Student: The target is a DinB-like domain-containing protein from an Acidobacteriota bacterium: MTEPILERIKNIEEKMVMVAEDFPDDLYALYATYRPKGNEDVRTAAETLLHVAGVNRRMGFNPSTKRQKDALFAAGRVPNSMTIAYVSKQDTVAKVKESFAAVRKAIQDNPDPENPEGWLYVIAHSSEHFGNLVTYYRENGLAPPTSRQ

The starting nanobody is: QVQLVESGGSLVQPGGSLRLSCAASGRTSGINIMGWFRQAPGKEREFVAAIFVRSDTINYADSAKGRFTLSRDNTKNTVYLQMNSLKPDDTAVYYCAAVRLRYSRKRNSYTIYWGQGTQVTVSS

In silico complex, binder last:
């Protein structure tokens, strides 16, 4: 049941990690401040990566009931907020990697879930934001790393 | 090569105004981002404002919004930072930065050029 889910998690993880690692450190400061059209309601690329990591932290345990979700939250395994503040490129890369590793471990630890809804959400949510990141590349005259041969 | 020359840094009183300029010269084709950073003594360099030339988008740091205006002379590769309502906290060396980006199906190329900096001092 979970093998196709784990494969899709690994696929989107690879894409998100490639983006997180792609920019040189000094360009990363500019990348951390760029917003399409200067719109404050739109995340920077760095904020988008950290938002993906935050959602992974919350949904990656795949709680199947409200009671399970509340228990994970109370135990400190699910953050109160999915917002993770930008610190540095190295920190952003580490948090993206750790968040996907936690999802993969949760799948491996529970290979026959009653409901994989949390993991399906991780796949869908990460894929939506990967599309946003592709647009940030193209808007600035760059190819995303997944389009390079 | 691209050279960046900043000018306009000065001593001003709180509440005053300054206009910084940055002229890019040399091989300026392919410059996609121009902007300003600043560094106060003992602090890390921080973003102030940048223009993203292809999208014509200007972004400001929170500390600059409402007080600073970035503009660009499209014909001369010159950017300006109009700084109004200056505060002692704005005291720093202001650096112009330009980023050359090059699209490739195989690899993006980046070159970042920094100016030498211009001192802005806002005395209380």
């Amino acid at each position: 049941m979970t093998e196709p889910i784990l494969e899709r998690i690994k696929n989107i993880e690879e894409k998100m990690v490639m983006v997180a690692e792609d920019f040189p450190d000094d360009l990363y400061a500019l990348y951390a401040t760029y917003r399409p059209k200067g719109n404050e309601d739109v995340r920077t690329a760095a904020e988008t990566l950290l938002h993906v990591a935050g959602v992974n932290r919350r949904m990656g345990f795949n709680p199947s009931t409200k009671r399970q979700k509340d228990a994970l939250f109370a135990a400190g395994r699910v953050p109160n907020s999915m917002t993770i503040a930008y610190v540095s490129k190295q920190d952003t890369v580490a948090k993206v990697k750790e968040s996907f590793a936690a999802v993969r471990k949760a799948i491996q630890d529970n290979p026959d879930p009653e409901n994989p809804e949390g993991w399906l959400y991780v796949i869908a949510h990460s894929s939506e934001h990967f599309g946003n990141l592709v647009t940030y590349y193209r808007e600035n005259g760059l190819a995303p790393p997944t389009s390079r041969q | 090569q691209v050279q960046l020359v900043e000018s306009g840094g000065s001593l001003v009183q709180p509440g005053g105004s300054l206009r910084l300029s940055c002229a890019a010269s040399g091989r300026t084709s392919g410059i996609n981002i121009m902007g300003w950073f600043r560094q106060a003594p003992g602090k890390e360099r921080e973003f102030v404002a940048a223009i993203f030339v292809r999208s014509d988008t200007i972004n400001y740091a929170d500390s600059a919004k409402g007080r600073f205006t970035l503009s660009r002379d499209n014909t001369k590769n010159t950017v300006y930072l109009q700084m109004n309502s200056l505060k002692p906290d704005d005291t720093a060396v202001y650096y112009c930065a330009a980023v050359r980006l090059r699209y490739s199906r195989k690899r993006n190329s980046y070159t970042i050029y920094w100016g030498q900096g211009t001192q802005v001092t806002v005395s209380s």

Tutor: All the structures and outcomes we discuss are computed, not measured.

Student: Numbering each chain sequentially, does K106D make the nanobody stick better?

Tutor: No, it makes predicted binding worse. K106, in CDR3, only grazes the target's R148 and Q149, and with aspartate there the complex has no reliable pose. Such light contact does little to explain the loss.

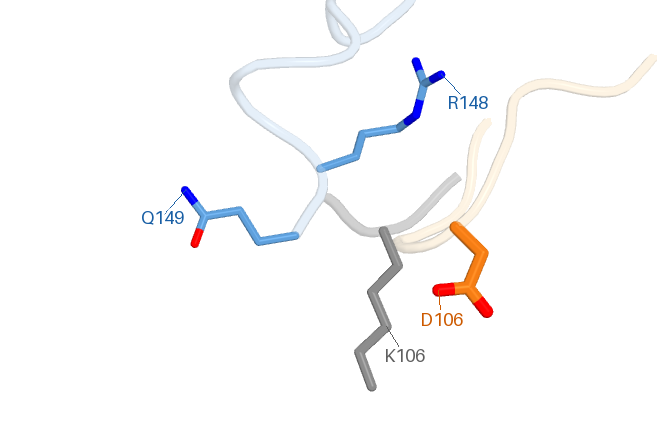
K106D near target R148 and Q149, with the old side chain gray, the new one orange and target residues blue. These views use one predicted model apiece and draw its polar contacts as dashes; the text counts only contacts that most of the models share.

Student: Is the R105W mutant a stronger binder?

Tutor: No, it's predicted to be weaker. The backbone of R105, also in CDR3, hydrogen-bonds to the backbone of target Q149, but the mutant's placement is uncertain. That bond needs no particular side chain, so tryptophan's bulk may be the trouble.

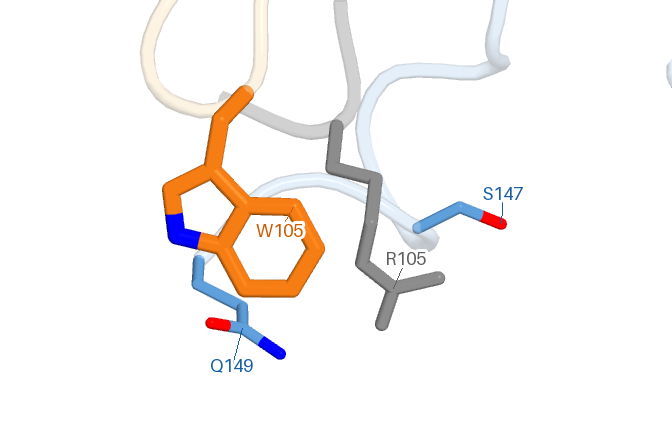
R105W laid onto the earlier design's pose, beside target S147 and Q149.

Student: How would you describe the impact of F52Y+N59V+R105S+R107W?

Tutor: Negative, most likely, and no dependable pose emerges. In CDR2, F52 and N59 rest against target Y34, and N59 hydrogen-bonds to the backbone of target R35, which valine's side chain cannot do. In CDR3, R105 has its backbone bond and R107 brushes target R148. No single mutation can be blamed.

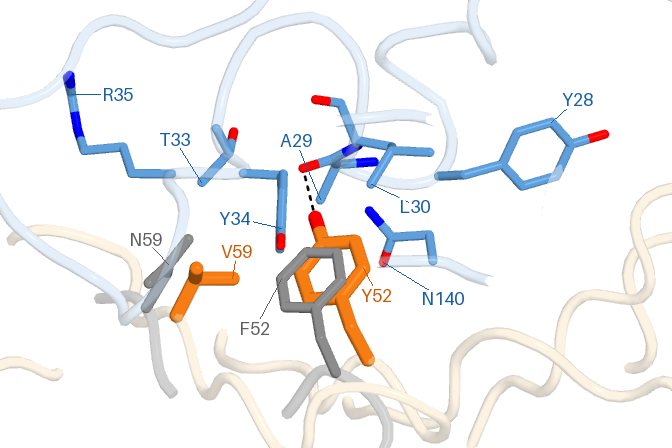
F52Y and N59V, with target residues including L30, Y34 and R35.

Student: Gain, loss or no change from R54K+L101A+Y103S+K106G?

Tutor: A large predicted gain, so this becomes the working design. In CDR2, K54 keeps arginine's contact with target G141 and adds N140. In CDR3, A101 still touches target L142, while S103 trades tyrosine's packing on L142 and A143 for a hydrogen bond to the A143 backbone. G106 makes a backbone bond with target T146, and the unchanged N108 gains a hydrogen bond to target D22. Smaller side chains may let CDR3 settle closer, though the credit belongs to the whole set.

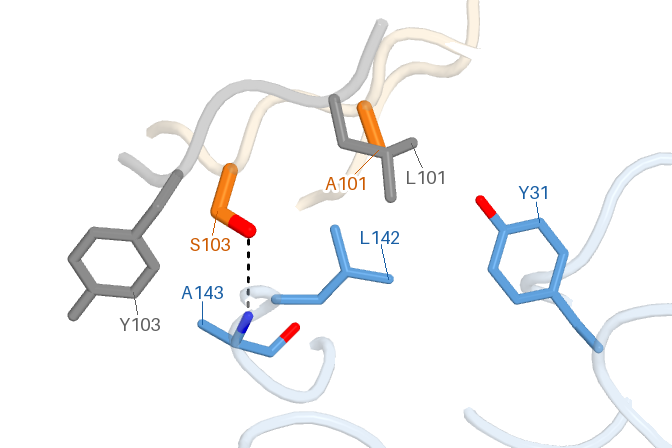
Y103S and L101A near target Y31, L142 and A143, with the old binder laid onto the new pose.

Student: Does I33V improve binding?

Tutor: Yes, it improves predicted binding, and the working design takes it on. This CDR1 position lies against target L30 and Y31 with either side chain. Elsewhere, G106 loses its bond to target T146 and Y110 its packing against target D22. The contacts don't explain the gain, though valine may fit more easily while staying hydrophobic.

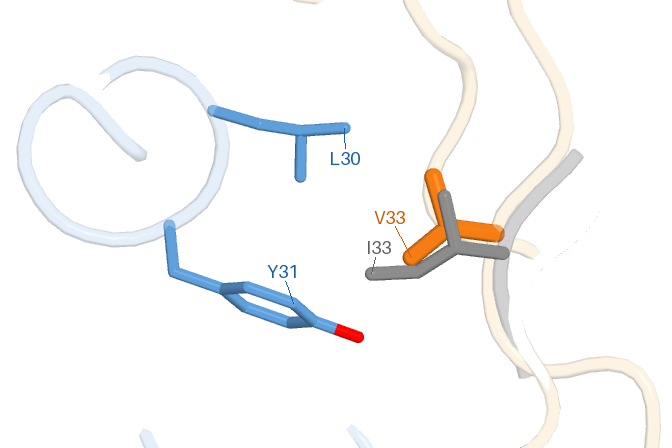
I33V beside target L30 and Y31.

Student: Is V33S+F52W+N108Y+I112H a stronger binder?

Tutor: No, it's predicted to be far weaker, with no trustworthy pose. V33 and F52 cover target L30 and Y31, and in CDR3, I112 meets target L27 while N108 hydrogen-bonds to target D22 and the A143 backbone. The mutant puts polar groups against leucines and enlarges two interface residues. Any of these could hurt.

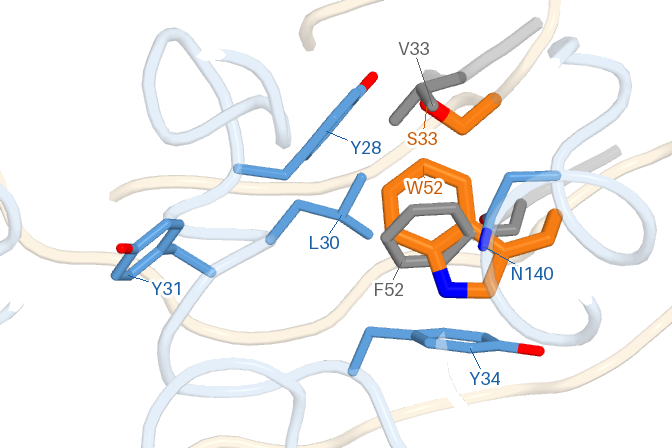
F52W and V33S, with target residues including L30, Y31 and Y34.

Student: What is the impact of R105S alone?

Tutor: Negligible, most likely, so the working design keeps arginine. By now R105 only skims target R148, and serine makes no lasting contact, while the binder's V99 picks up target Y31. Arginine appears dispensable here, which fits the idea that tryptophan's size was the earlier problem.

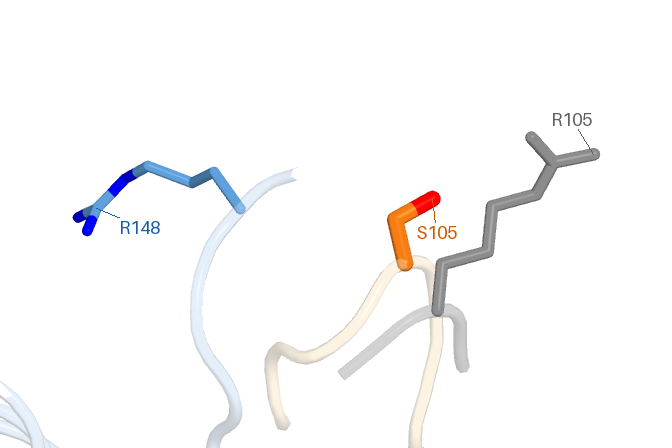
R105S near target R148.

Student: Gain, loss or no change from T57H+V99L+S103R+R107K?

Tutor: A large predicted loss. In CDR2, H57 keeps target Y34 but swaps K37 for R35, bonding to its backbone. In CDR3, L99 still meets target L27, and R103 trades serine's bond to A143 for bonds to the backbone of target S147 and Q149. Position 107 stays free of steady contact. Meanwhile V33, K54 and S55 lose their respective contacts with target Y31, G141 and Y34. The larger side chains may displace the loops, despite the new hydrogen bonds.

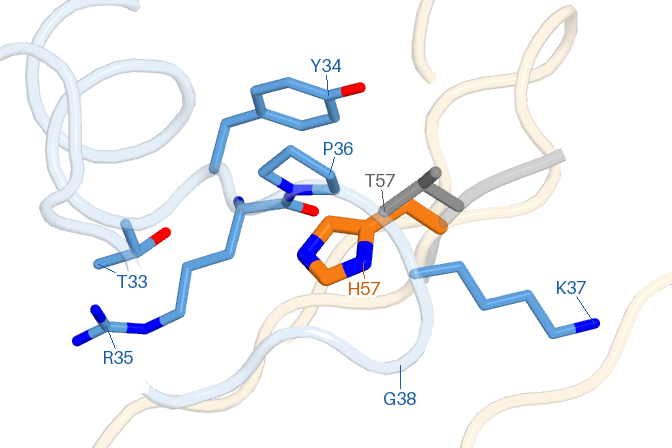
T57H, with target residues including Y34, R35 and K37.

Student: Does Y110M make the nanobody stick better?

Tutor: No, predicted binding gets worse. Y110, in CDR3, spreads over target F23, P24, L27 and Y31 and hydrogen-bonds to D22. Methionine keeps much of that packing and reaches target L142, but gives up P24 and the hydrogen bond. A flexible chain seems a poor substitute for the flat ring and its hydroxyl.

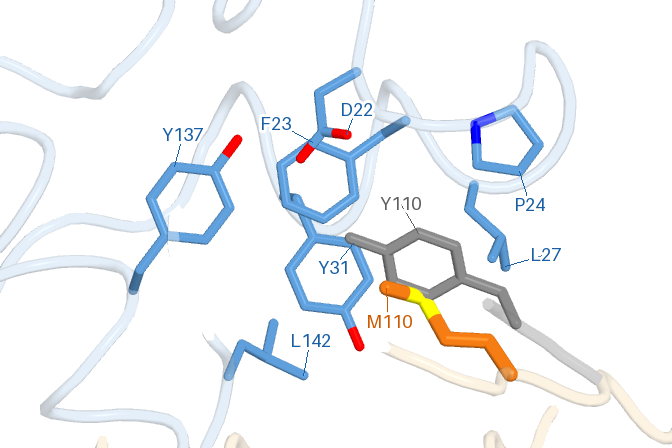
Y110M among target residues including D22, F23, P24 and L27.

Student: Is Y110N a stronger binder?

Tutor: No, it's expected to be much weaker, and its position on the target is unresolved. Asparagine can hydrogen-bond, but it is short and polar. Since methionine costs less, covering the target's hydrophobic patch around F23 and L27 probably matters more than offering a polar group.

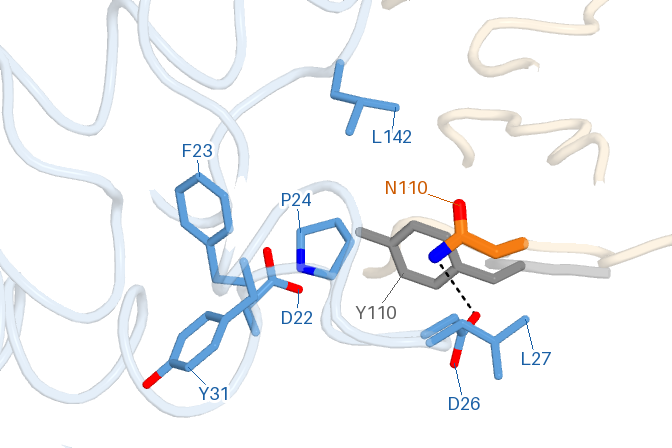
Y110N, with target residues including D22, F23, L27 and Y31.

Student: How would you describe the impact of F52K+V99L+S104N+Y110W?

Tutor: Strongly negative, most likely, with no convincing pose. Lysine puts a charge where F52 meets target L30, Y31 and Y34. V99 and Y110, both against target L27, grow larger, while S104 in CDR3 has no stable contact to lose. With these combined, we can't tell whether tryptophan alone would be tolerated.

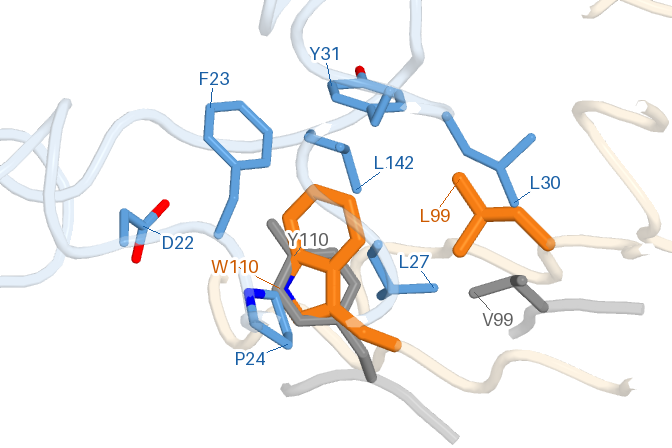
Y110W and V99L, with target residues including F23, L27 and L30.

Student: Gain, loss or no change from V53F?

Tutor: A predicted gain, and it joins the working design. Neither valine nor phenylalanine at this CDR2 position touches the target consistently. Nearby, N59 shifts its hydrogen bond from the backbone of target T33 to that of R35, while V33 loses target Y31 and F52 loses target N140. Any benefit is presumably indirect, perhaps through the loop's shape.

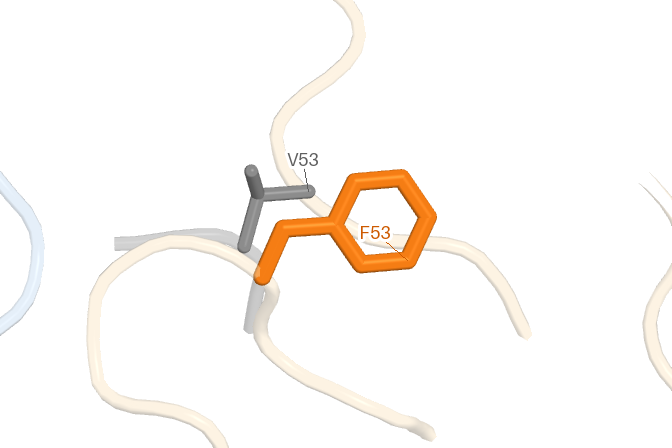
V53F, with no target residue close enough to be drawn.

Student: Does F52R improve binding?

Tutor: No, it lowers predicted binding. Phenylalanine sits against target L30, Y31 and Y34. Arginine keeps Y34, reaches N140 and hydrogen-bonds to the L30 backbone, but no longer packs against L30 or Y31. The binder's N32 gains hydrogen bonds, while S55 loses its bonds to target Y34 and N140. The new polar contacts apparently cannot repay what is lost with the ring.

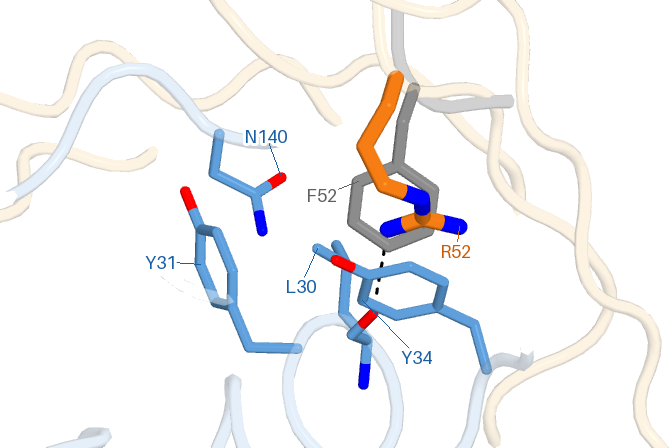
F52R among target L30, Y31, Y34 and N140.

Student: Is N59W a stronger binder?

Tutor: No, it's modelled as weaker. Tryptophan retains the packing against target Y34 and R35 and adds T33, but drops the hydrogen bond to the R35 backbone. Framework F37 also loses target L30, and S55 its bond to target N140. A small polar side chain probably suits this exposed backbone better than a bulky ring.

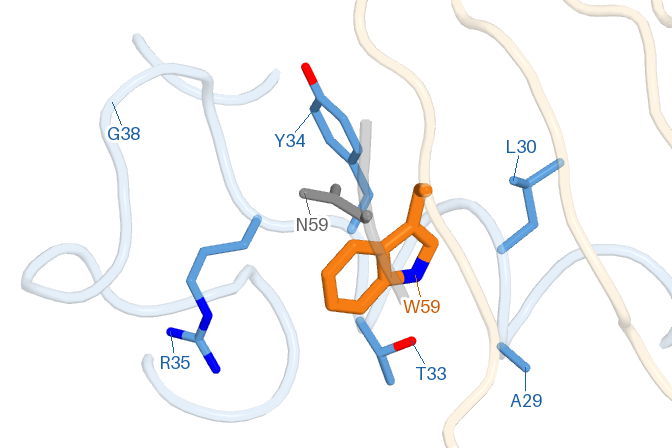
N59W, with target residues including T33, Y34 and R35.

Student: What is the impact of V33T?

Tutor: Negative, most likely. Threonine has nearly valine's shape and still touches target L30, but brings a hydroxyl to a hydrophobic contact, which may be the cost. Elsewhere, S103 and N108 regain hydrogen bonds, while framework K65 loses its salt bridge to target E40 and Y110 its contact with target L142.

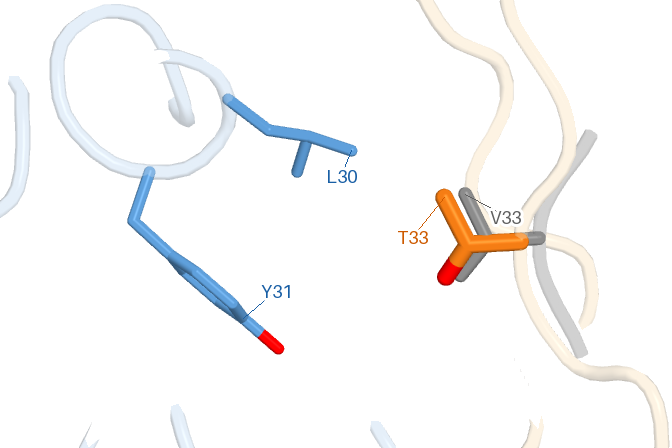
V33T beside target L30 and Y31.

Student: Which design is best overall?

Tutor: The one carrying I33V+V53F+R54K+L101A+Y103S+K106G, which has a confidently modelled interface and is predicted to bind far better than the starting nanobody: QVQLVESGGSLVQPGGSLRLSCAASGRTSGINVMGWFRQAPGKEREFVAAIFFKSDTINYADSAKGRFTLSRDNTKNTVYLQMNSLKPDDTAVYYCAAVRARSSRGRNSYTIYWGQGTQVTVSS

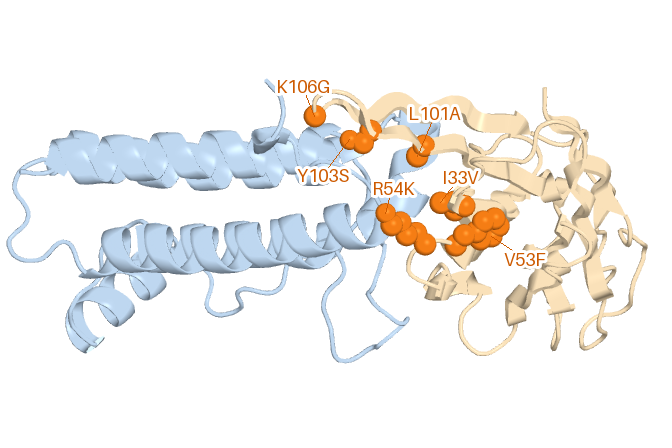
The final complex, with the target pale blue, the binder pale orange and side chains that differ from the start as orange spheres.

Student: What does this target want from a binder?

Tutor: The predictions favor hydrophobic cover over the target's F23, P24, L27, L30, Y31 and Y34. That means aromatic rings at the binder's F52 and Y110, and a small nonpolar V33, preferred over both isoleucine and threonine. Framework F37 and F47 help cover target L30, and V99 and I112 cover L27, though none is tested alone.

Around that core, the models favor compact polar side chains: S55 bonding to target Y34 and N140, and T57, N59 and N108 bonding to the backbone of target K37, R35 and A143, respectively. K65 adds a salt bridge to target E40. They also favor F53 away from the interface, and K54 with small residues at 101, 103 and 106 as a group.

The predictions argue against polar or charged replacements at binder positions 33, 52 and 110, tryptophan at 59 or 105, and aspartate at 106.